# Antibody substitutions against a FabA-like domain protein

The target was a FabA-like domain protein from Prevotellaceae: MKLKDNFYTIENATHDADNHVFDVRLNPSHAIYAAHFPDNPITPGACTLQMVGELTEEVAAKPLQLACAKNVKYLAPLTPMATPCPTFALNIRQETNSWLVKAEVKNGEQVFAKLSLVYE

The starting antibody Fv, numbered sequentially along each chain, was: VH: QVQLVQSGAEVKKPGASVKVSCKASGYTFTNSYSHWVRQAPGQGLEWMGTISLKSGETNYAQKFQGRVSMTRDTSTSTVYMELSSLRYEDTAVYYCARGLPWTYGGSTYSLGGGFHYWGQGTLVTVSS VL: QSVLTQPASVSGSPGQSITISCTGTSSDVGGFIIFSWYQQHPGKAPKLMIYEVLLRASGVSSRFSGSKSGNTASLTISGLQAEDEADYYCFSIDTSGNEVFGGGTKLTVL

A model of the two together, with the target as the first chain:
Amino acid sequence: MKLKDNFYTIENATHDADNHVFDVRLNPSHAIYAAHFPDNPITPGACTLQMVGELTEEVAAKPLQLACAKNVKYLAPLTPMATPCPTFALNIRQETNSWLVKAEVKNGEQVFAKLSLVYE
Amino acid sequence: QVQLVQSGAEVKKPGASVKVSCKASGYTFTNSYSHWVRQAPGQGLEWMGTISLKSGETNYAQKFQGRVSMTRDTSTSTVYMELSSLRYEDTAVYYCARGLPWTYGGSTYSLGGGFHYWGQGTLVTVSS
Amino acid sequence: QSVLTQPASVSGSPGQSITISCTGTSSDVGGFIIFSWYQQHPGKAPKLMIYEVLLRASGVSSRFSGSKSGNTASLTISGLQAEDEADYYCFSIDTSGNEVFGGGTKLTVL
């Protein structure tokens, strides 16, 4: 199941060499936010992880599989009401059989997550 | 050092009700969720429901709708699960569990996943 | 019957790696994104091992790792040890708020 155009939409994308910056809009009405406890709708870490994978596939223009999560840190809660339009800044390097991704999820100076991942 | 301590074992007759308590010590968080999970003898884990410690809102498994009531007392860090109209198949160990609070500071938050702390379990036996 | 399907049992020898799968069987396309894994030794309460698909709970050995592909989550245990012999349960939530455990997998270390 894809989250793109359901849980979030891409509002802007900038590509410069290995650096890919996506401004996304979160859908605060999505069932994931409402399904359990609407009194504190926080973006699940699993959703952030899947969004990074989907954005990487946008750059790679092909399906990818997560092979390794080298480091994943969730530094602050990403809430759609406070931060409806976070930035996903990805550094993506292609090697022979893999895609090395470093991602930072942020809004201005506030960093919500840092991920270091390997796709194949 | 967080501990969840549950009330003692109960023996009940069919049709009765049981109320199990679960008291947290070592921390008091109001920005978290408390869960109830049961396990019949020789069987797997079964989620019964979840209560928000902040608001008191509940989400019950459909199987238990109408028979289960979950409440909390934030002043004593205690949650309660009451199961009514008991049947023989309700014989099980009943666990309380709690997730991490959804505050800032590097903790990961989950919407009902990640039961980080578990009580010792309470055996409820339904027998004539 | 669980909408999360796990194998009933898996086995391995000390030092080997093993993987336990957990597959959503619901036709609802909105679910099974958030996964967690629990270990349970006989007579004990469950213990959280992995949450948010791949994060290790506090105090859990790096020999335990989690992953997901589509509606299938996987728990991998490397360097298998005798104390890893236990029942393992996955847990997930769909977009409708249905919370469910898998049926459980008995891991035997030979």
């Amino acid at each position: 199941m894809k989250l793109k155009d359901n849980f979030y939409t891409i509002e802007n994308a900038t590509h410069d060499a290995d650096n890919h910056v996506f401004d996304v809009r979160l859908n605060p009405s999505h069932a994931i936010y409402a399904a359990h406890f609407p009194d504190n709708p926080i973006t699940p870490g699993a959703c952030t992880l899947q969004m990074v994978g989907e954005l990487t596939e946008e750059v790679a223009a092909k399906p990818l599989q997560l092979a390794c999560a080298k480091n994943v840190k969730y530094l602050a809660p990403l809430t759609p009401m406070a931060t409806p339009c976070p930035t996903f800044a990805l550094n993506i390097r292609q090697e022979t059989n893999s895609w090395l991704v470093k991602a930072e999820v942020k809004n201005g100076e506030q960093v919500f997550a840092k991920l270091s991942l390997v796709y194949e | 050092q967080v501990q969840l301590v549950q009330s003692g074992a109960e023996v009940k007759k069919p049709g009765a009700s049981v109320k199990v308590s679960c008291k947290a010590s070592g921390y008091t968080f109001t920005n978290s969720y408390s869960h109830w999970v049961r396990q019949a003898p020789g069987q797997g884990l079964e989620w019964m429901g979840t209560i928000s410690l902040k608001s008191g809102e509940t989400n019950y498994a459909q199987k238990f709708q109408g028979r289960v009531s979950m409440t909390r007392d934030t002043s004593t860090s205690t949650v309660y699960m009451e199961l009514s109209s008991l049947r023989y198949e309700d014989t099980a160990v009943y666990y309380c569990a709690r997730g991490l609070p959804w505050t800032y500071g590097g903790s990961t938050y989950s919407l009902g996943g990640g039961f980080h702390y578990w009580g010792q379990g309470t055996l409820v036996t339904v027998s004539s | 019957q669980s909408v999360l399907t796990q194998p009933a049992s898996v086995s391995g020898s000390p030092g080997q790696s093993i993987t336990i799968s957990c597959t959503g069987t619901s036709s609802d396309v909105g679910g099974f994104i958030i996964f967690s894994w629990y270990q349970q030794h006989p007579g004990k309460a469950p213990k959280l091992m992995i949450y948010e698909v791949l994060l290790r709970a506090s105090g859990v050995s790096s020999r335990f790792s989690g992953s997901k592909s589509g509606n299938t989550a996987s728990l991998t245990i490397s360097g298998l040890q005798a104390e890893d012999e236990a029942d393992y349960y996955c847990f997930s939530i769909d977009t409708s708020g249905n919370e469910v455990f898998g049926g459980g997998t008995k891991l035997t270390v030979l």

Nothing here was measured: the structures and the effects on binding alike came from a prediction model and are, presumably, educated guesses.

1. The first variant carried heavy G106W, in CDR-H3, and was level with the starting design by the score. The glycine had only grazed target Y74 and L75, and the tryptophan found no lasting partner, so its large ring apparently added no useful packing. The starting sequence remained the working design.

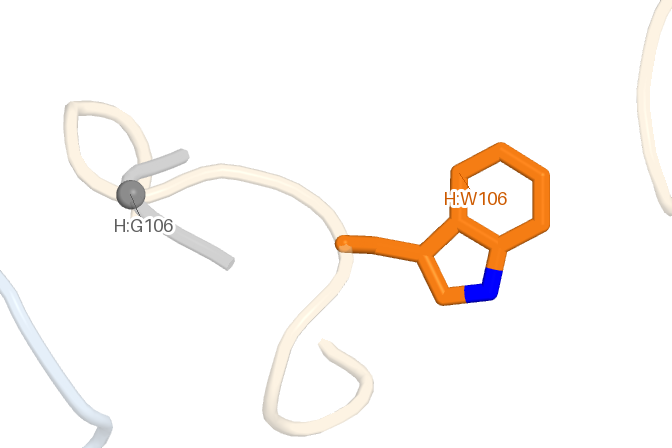
Heavy G106W is shown with the old side chain in gray and the new in orange, while target residues, blue in other close-ups, lie too far away to be drawn. Throughout, dashed lines are the polar contacts of just the one model drawn; the discussion ignores those that don't recur across predictions.

2. Heavy S52T in CDR-H2, together with light I33V in CDR-L1, was expected to give a weaker binder. The serine had hydrogen-bonded to target D39, whereas the threonine merely rested against it. Light I33 had lain against target M1 and A46, and the shorter valine met A46 and C47. Either the lost bond or the reduced reach could have been responsible, and neither substitution was kept.

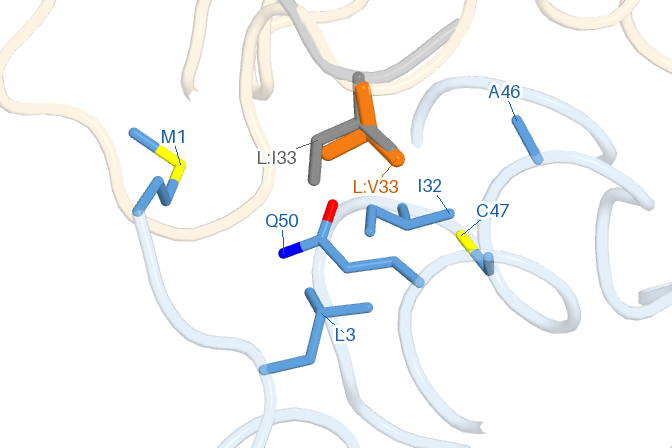
Light I33V is shown among target M1, L3, I32, A46, C47 and Q50.

3. Next came heavy Y33L in CDR-H1 and heavy W102H in CDR-H3, a pair predicted to be tolerated. The leucine gave up the tyrosine's packing against target F37 and just brushed H36. The histidine held on to target I42 but lost the tryptophan's contact with N40. Neither large ring seemed essential at this stage, but with nothing gained, the working design stood.

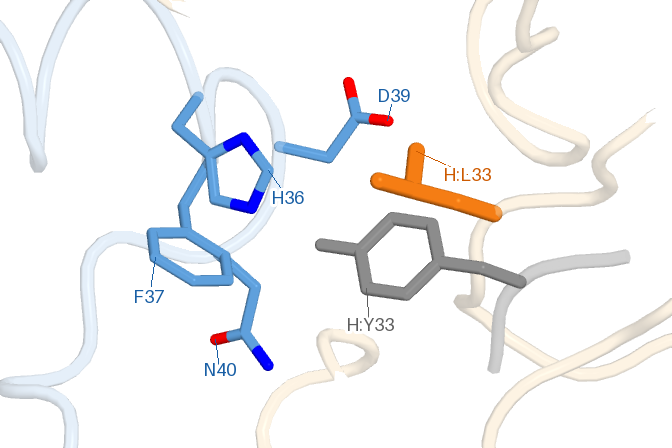
Heavy Y33L appears beside target H36, F37, D39 and N40.

4. A variant with light V29I and I33E, both in CDR-L1, was far inferior by the score and was dropped. Light V29 had hardly reached target M1, while light I33 had packed against M1 and A46. The variant could not be placed reliably on the target, so its contacts were unknown. A charge in place of nonpolar packing was a plausible cause, though the glutamate was never tried alone.

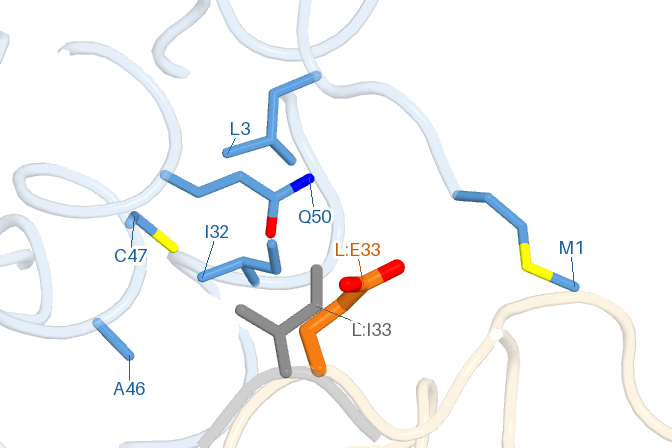
Light I33E is drawn with target residues including M1, A46, C47 and Q50.

5. Combining heavy Y104N in CDR-H3 with light G97P in CDR-L3 made little difference to the score. The asparagine lost the tyrosine's contact with target P77, while the proline settled against target A35, which the glycine had only skimmed. A loss and a gain may have cancelled, or both may have been unimportant. The working design was unchanged.

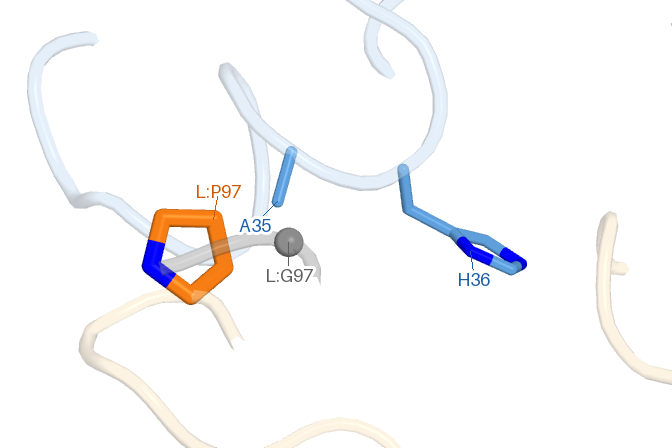
Light G97P is shown next to target A35 and H36.

6. Heavy Y109F in CDR-H3 and light E52R in CDR-L2 were together predicted to be severely damaging. The tyrosine had leaned on target P77, and the glutamate had hydrogen-bonded to the backbone of target G45 and A46. No trustworthy complex emerged for the variant. Suspicion fell on the arginine, which cannot replace a carboxylate as an acceptor for backbone NH groups, whereas phenylalanine only removed a hydroxyl. Both were discarded.

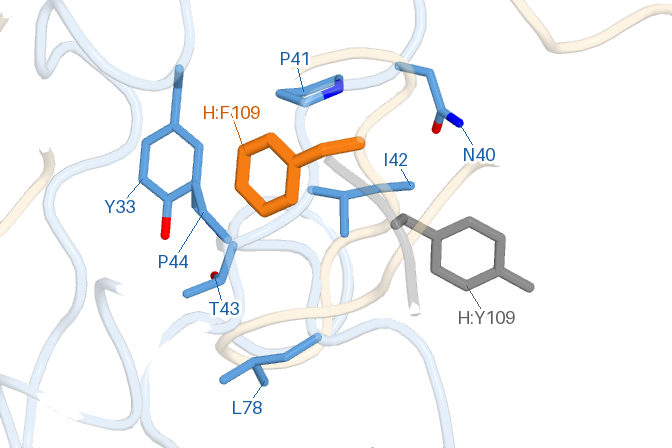
Heavy Y109F is overlaid on the working design's pose, near target residues including N40, P41, I42 and P44.

7. With heavy W102V in CDR-H3 and light I93H in CDR-L3, the antibody was expected to be a weaker binder. The valine made no stable contact where the tryptophan had met target N40 and I42. The histidine kept the isoleucine's packing against target H36 and added a hydrogen bond to it. Elsewhere, heavy Y104 gained target L75, and light L55 lost target V72. The lost packing apparently outweighed the gains, and the pair was set aside.

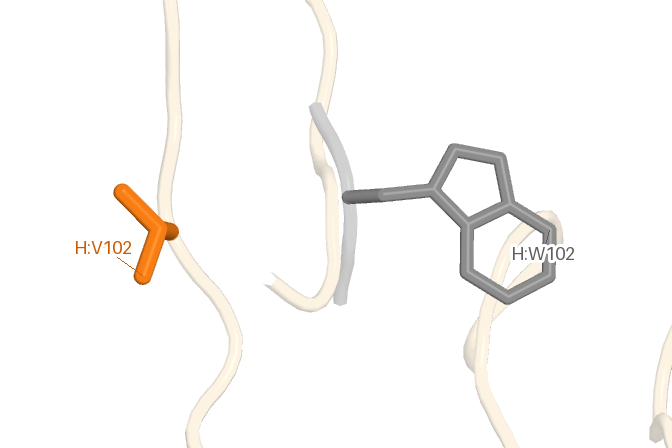
Heavy W102V is shown with the earlier binder overlaid on the new pose and no target residue in range.

8. Heavy S107W in CDR-H3 plus light L54F in CDR-L2 proved greatly inferior by the score and was not retained. The serine had been marginally in touch with target Y74, and the tryptophan held no steady contact. Light L54 had fitted against target L49, A69 and V72. The phenylalanine lost A69, and neighbouring light L55 came away from V72 and Y74, suggesting that the ring disturbed this hydrophobic patch.

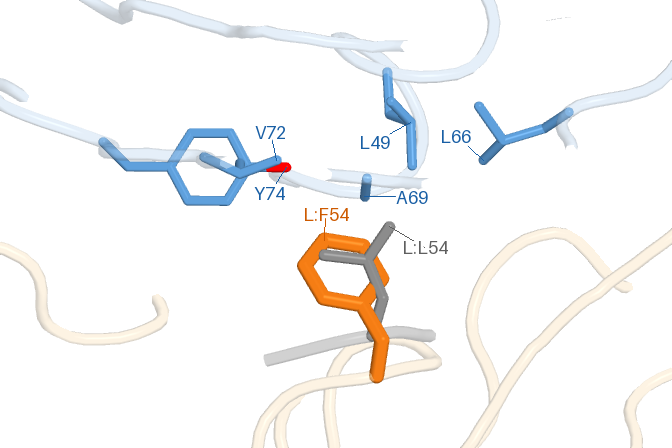
Light L54F is shown with target L49, L66, A69, V72 and Y74.

9. Light L54Y, on its own, was predicted to be highly damaging. The tyrosine kept target L49 but exchanged A69 and V72 for L66, and light L55 again lost target V72. Both aromatic replacements had thus coincided with disruption next door, which suggested that this surface accommodated a leucine better than a broad, rigid ring. The leucine stayed.

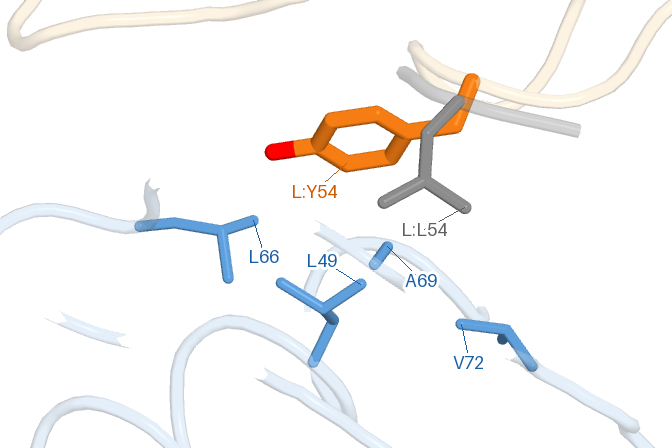
Light L54Y appears with target L49, L66, A69 and V72.

10. Light V29M, in CDR-L1, left predicted binding about where it was. The valine's faint contact with target M1 gave way to none of any permanence. Heavy Y109 picked up target A76 without evident benefit. Light position 29 appeared peripheral, and the working design kept its valine.

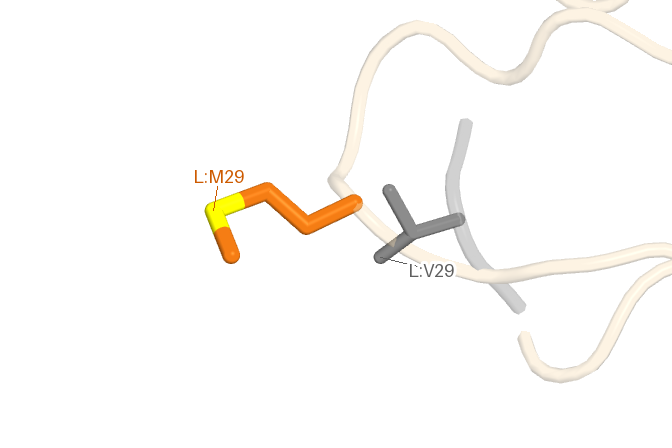
Light V29M is shown with no target residue near enough to draw.

11. The CDR-L3 substitution light S96Y was predicted to be tolerated, without advantage. The serine had sat at the fringe of target A35, and the tyrosine did not engage the target consistently. A hydrogen bond appeared between heavy Y33 and target D39, but the contacts did not explain why it brought no gain. The substitution was not carried forward.

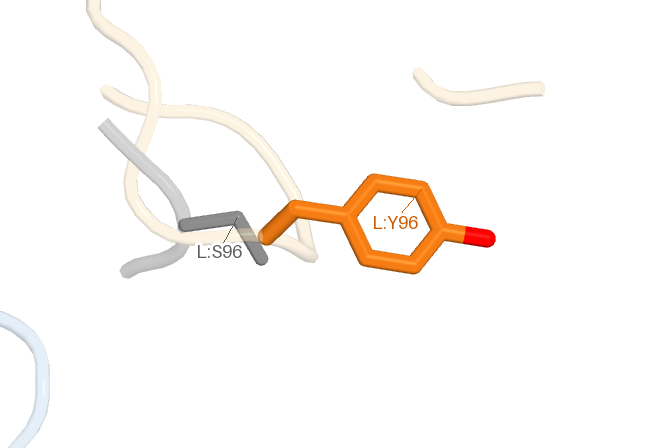
Light S96Y is shown without target residues, none being close by.

12. Light E52I, alone in CDR-L2, was expected to make a much weaker binder. Isoleucine has no side-chain oxygen to reproduce the glutamate's hydrogen bonds to the backbone of target G45 and A46, and the binding arrangement became uncertain. Those residues begin a helix, where exposed NH groups commonly welcome a negative charge. Losing that pairing would account for both this result and the arginine variant. The glutamate was retained.

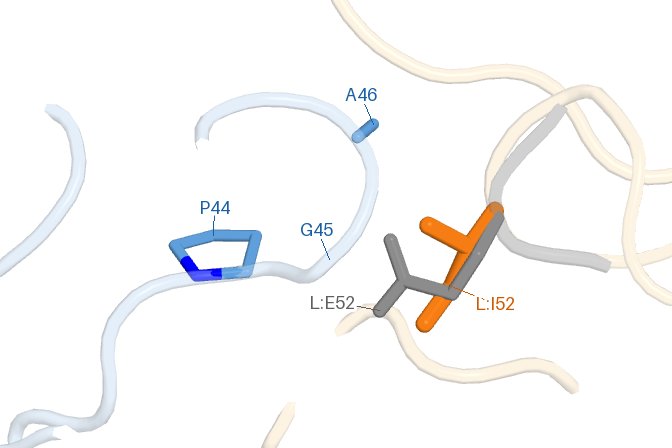
Light E52I is overlaid on the working design's pose beside target P44, G45 and A46.

13. By the score, light I33A in CDR-L1 was far inferior to the working design, which stayed as it was. Where the isoleucine had packed against target M1 and A46, the alanine scarcely reached A46 and Q50. Taken with the valine and glutamate variants, this implied a need for a sizeable nonpolar side chain here.

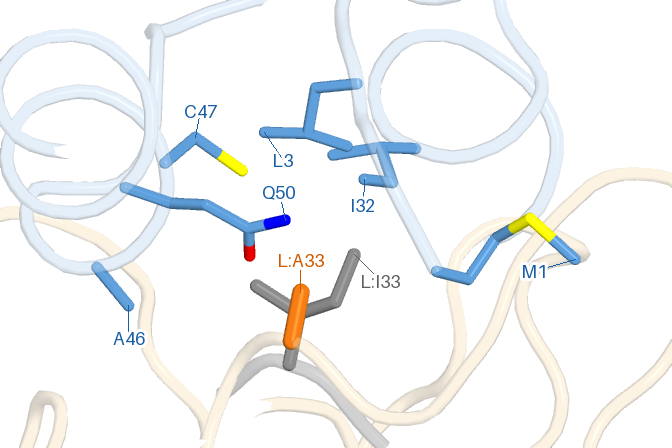
Light I33A is shown amid target M1, L3, I32, A46, C47 and Q50.

14. Heavy G112P in CDR-H3 and light L55M in CDR-L2 were jointly predicted to be advantageous. The glycine had only brushed target F37, but the proline ring packed against H36, F37 and P44. The methionine preserved the leucine's contacts with target V72 and Y74. Meanwhile, heavy W102 left target N40 and gained Y74, L75 and A76. Proline may have filled a gap and shaped the loop, although the two substitutions were never separated. Both entered the working design.

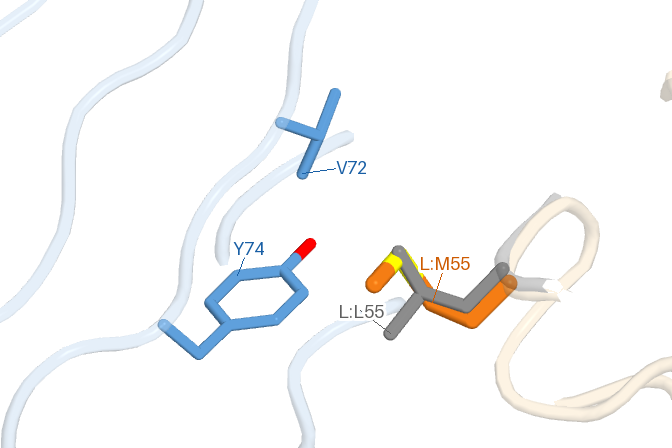
Light L55M is shown against target V72 and Y74.

15. Light G31D, in CDR-L1, was superior by the score to that updated working design. The glycine had made only glancing contact with target M1, whereas the aspartate lay against target K2. An acidic side chain beside a lysine plausibly added electrostatic attraction, though the modelled contact was packing rather than a salt bridge. The substitution was kept.

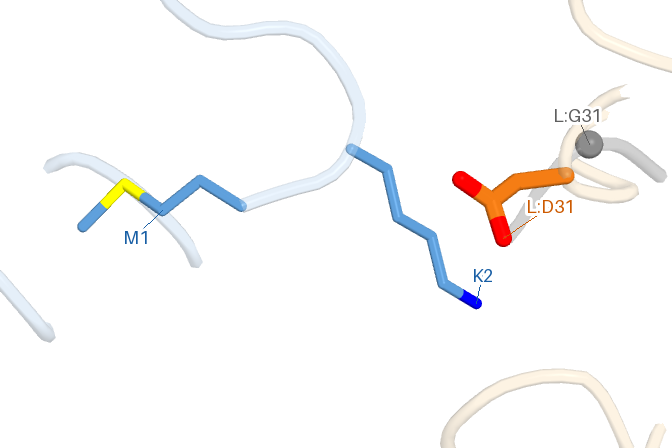
Light G31D is shown beside target M1 and K2.

The best design therefore carried heavy G112P, light L55M and light G31D, and was far superior to the start by the score: VH: QVQLVQSGAEVKKPGASVKVSCKASGYTFTNSYSHWVRQAPGQGLEWMGTISLKSGETNYAQKFQGRVSMTRDTSTSTVYMELSSLRYEDTAVYYCARGLPWTYGGSTYSLPGGFHYWGQGTLVTVSS VL: QSVLTQPASVSGSPGQSITISCTGTSSDVGDFIIFSWYQQHPGKAPKLMIYEVLMRASGVSSRFSGSKSGNTASLTISGLQAEDEADYYCFSIDTSGNEVFGGGTKLTVL

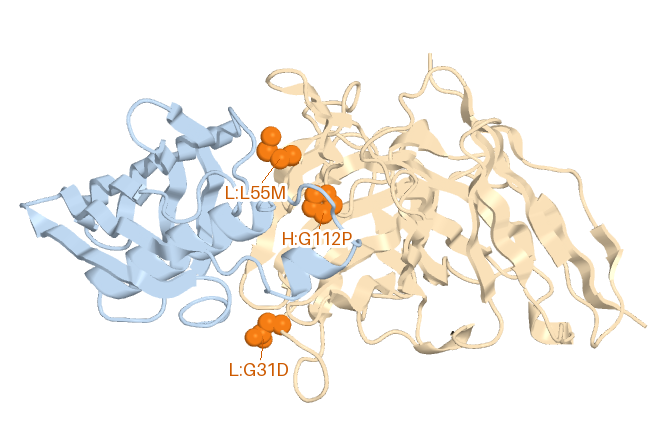
The whole final complex is shown with the target in pale blue, the binder in pale orange and the side chains that differ from the start as orange spheres.

Overall, the predictions favored a light chain fitted closely to the target helix running from G45 to Q50. The clearest preferences, each backed by a single substitution, were glutamate at light 52 for the backbone of target G45 and A46, a substantial nonpolar side chain such as isoleucine at light 33 against target A46, and leucine at light 54 against target L49 and V72. Aspartate at light 31 was favored beside target K2. The hydrogen bonds from light framework residues K68 and S69 to target Q50 and Q65 appeared in both the first and final models but were not tested.

Proline at heavy 112 and methionine at light 55 were favored as a pair. In the final model, the proline kept only its packing against target P44, the methionine covered target V72 and Y74, and heavy W102, Y104 and Y109 gathered their aromatic rings around target P77.

The predictions argued against removing the carboxylate at light 52, shrinking light 33 or probably charging it, and placing an aromatic ring at light 54. Extra bulk at the margins, at heavy 106, light 29 or light 96, was tolerated but brought no predicted gain.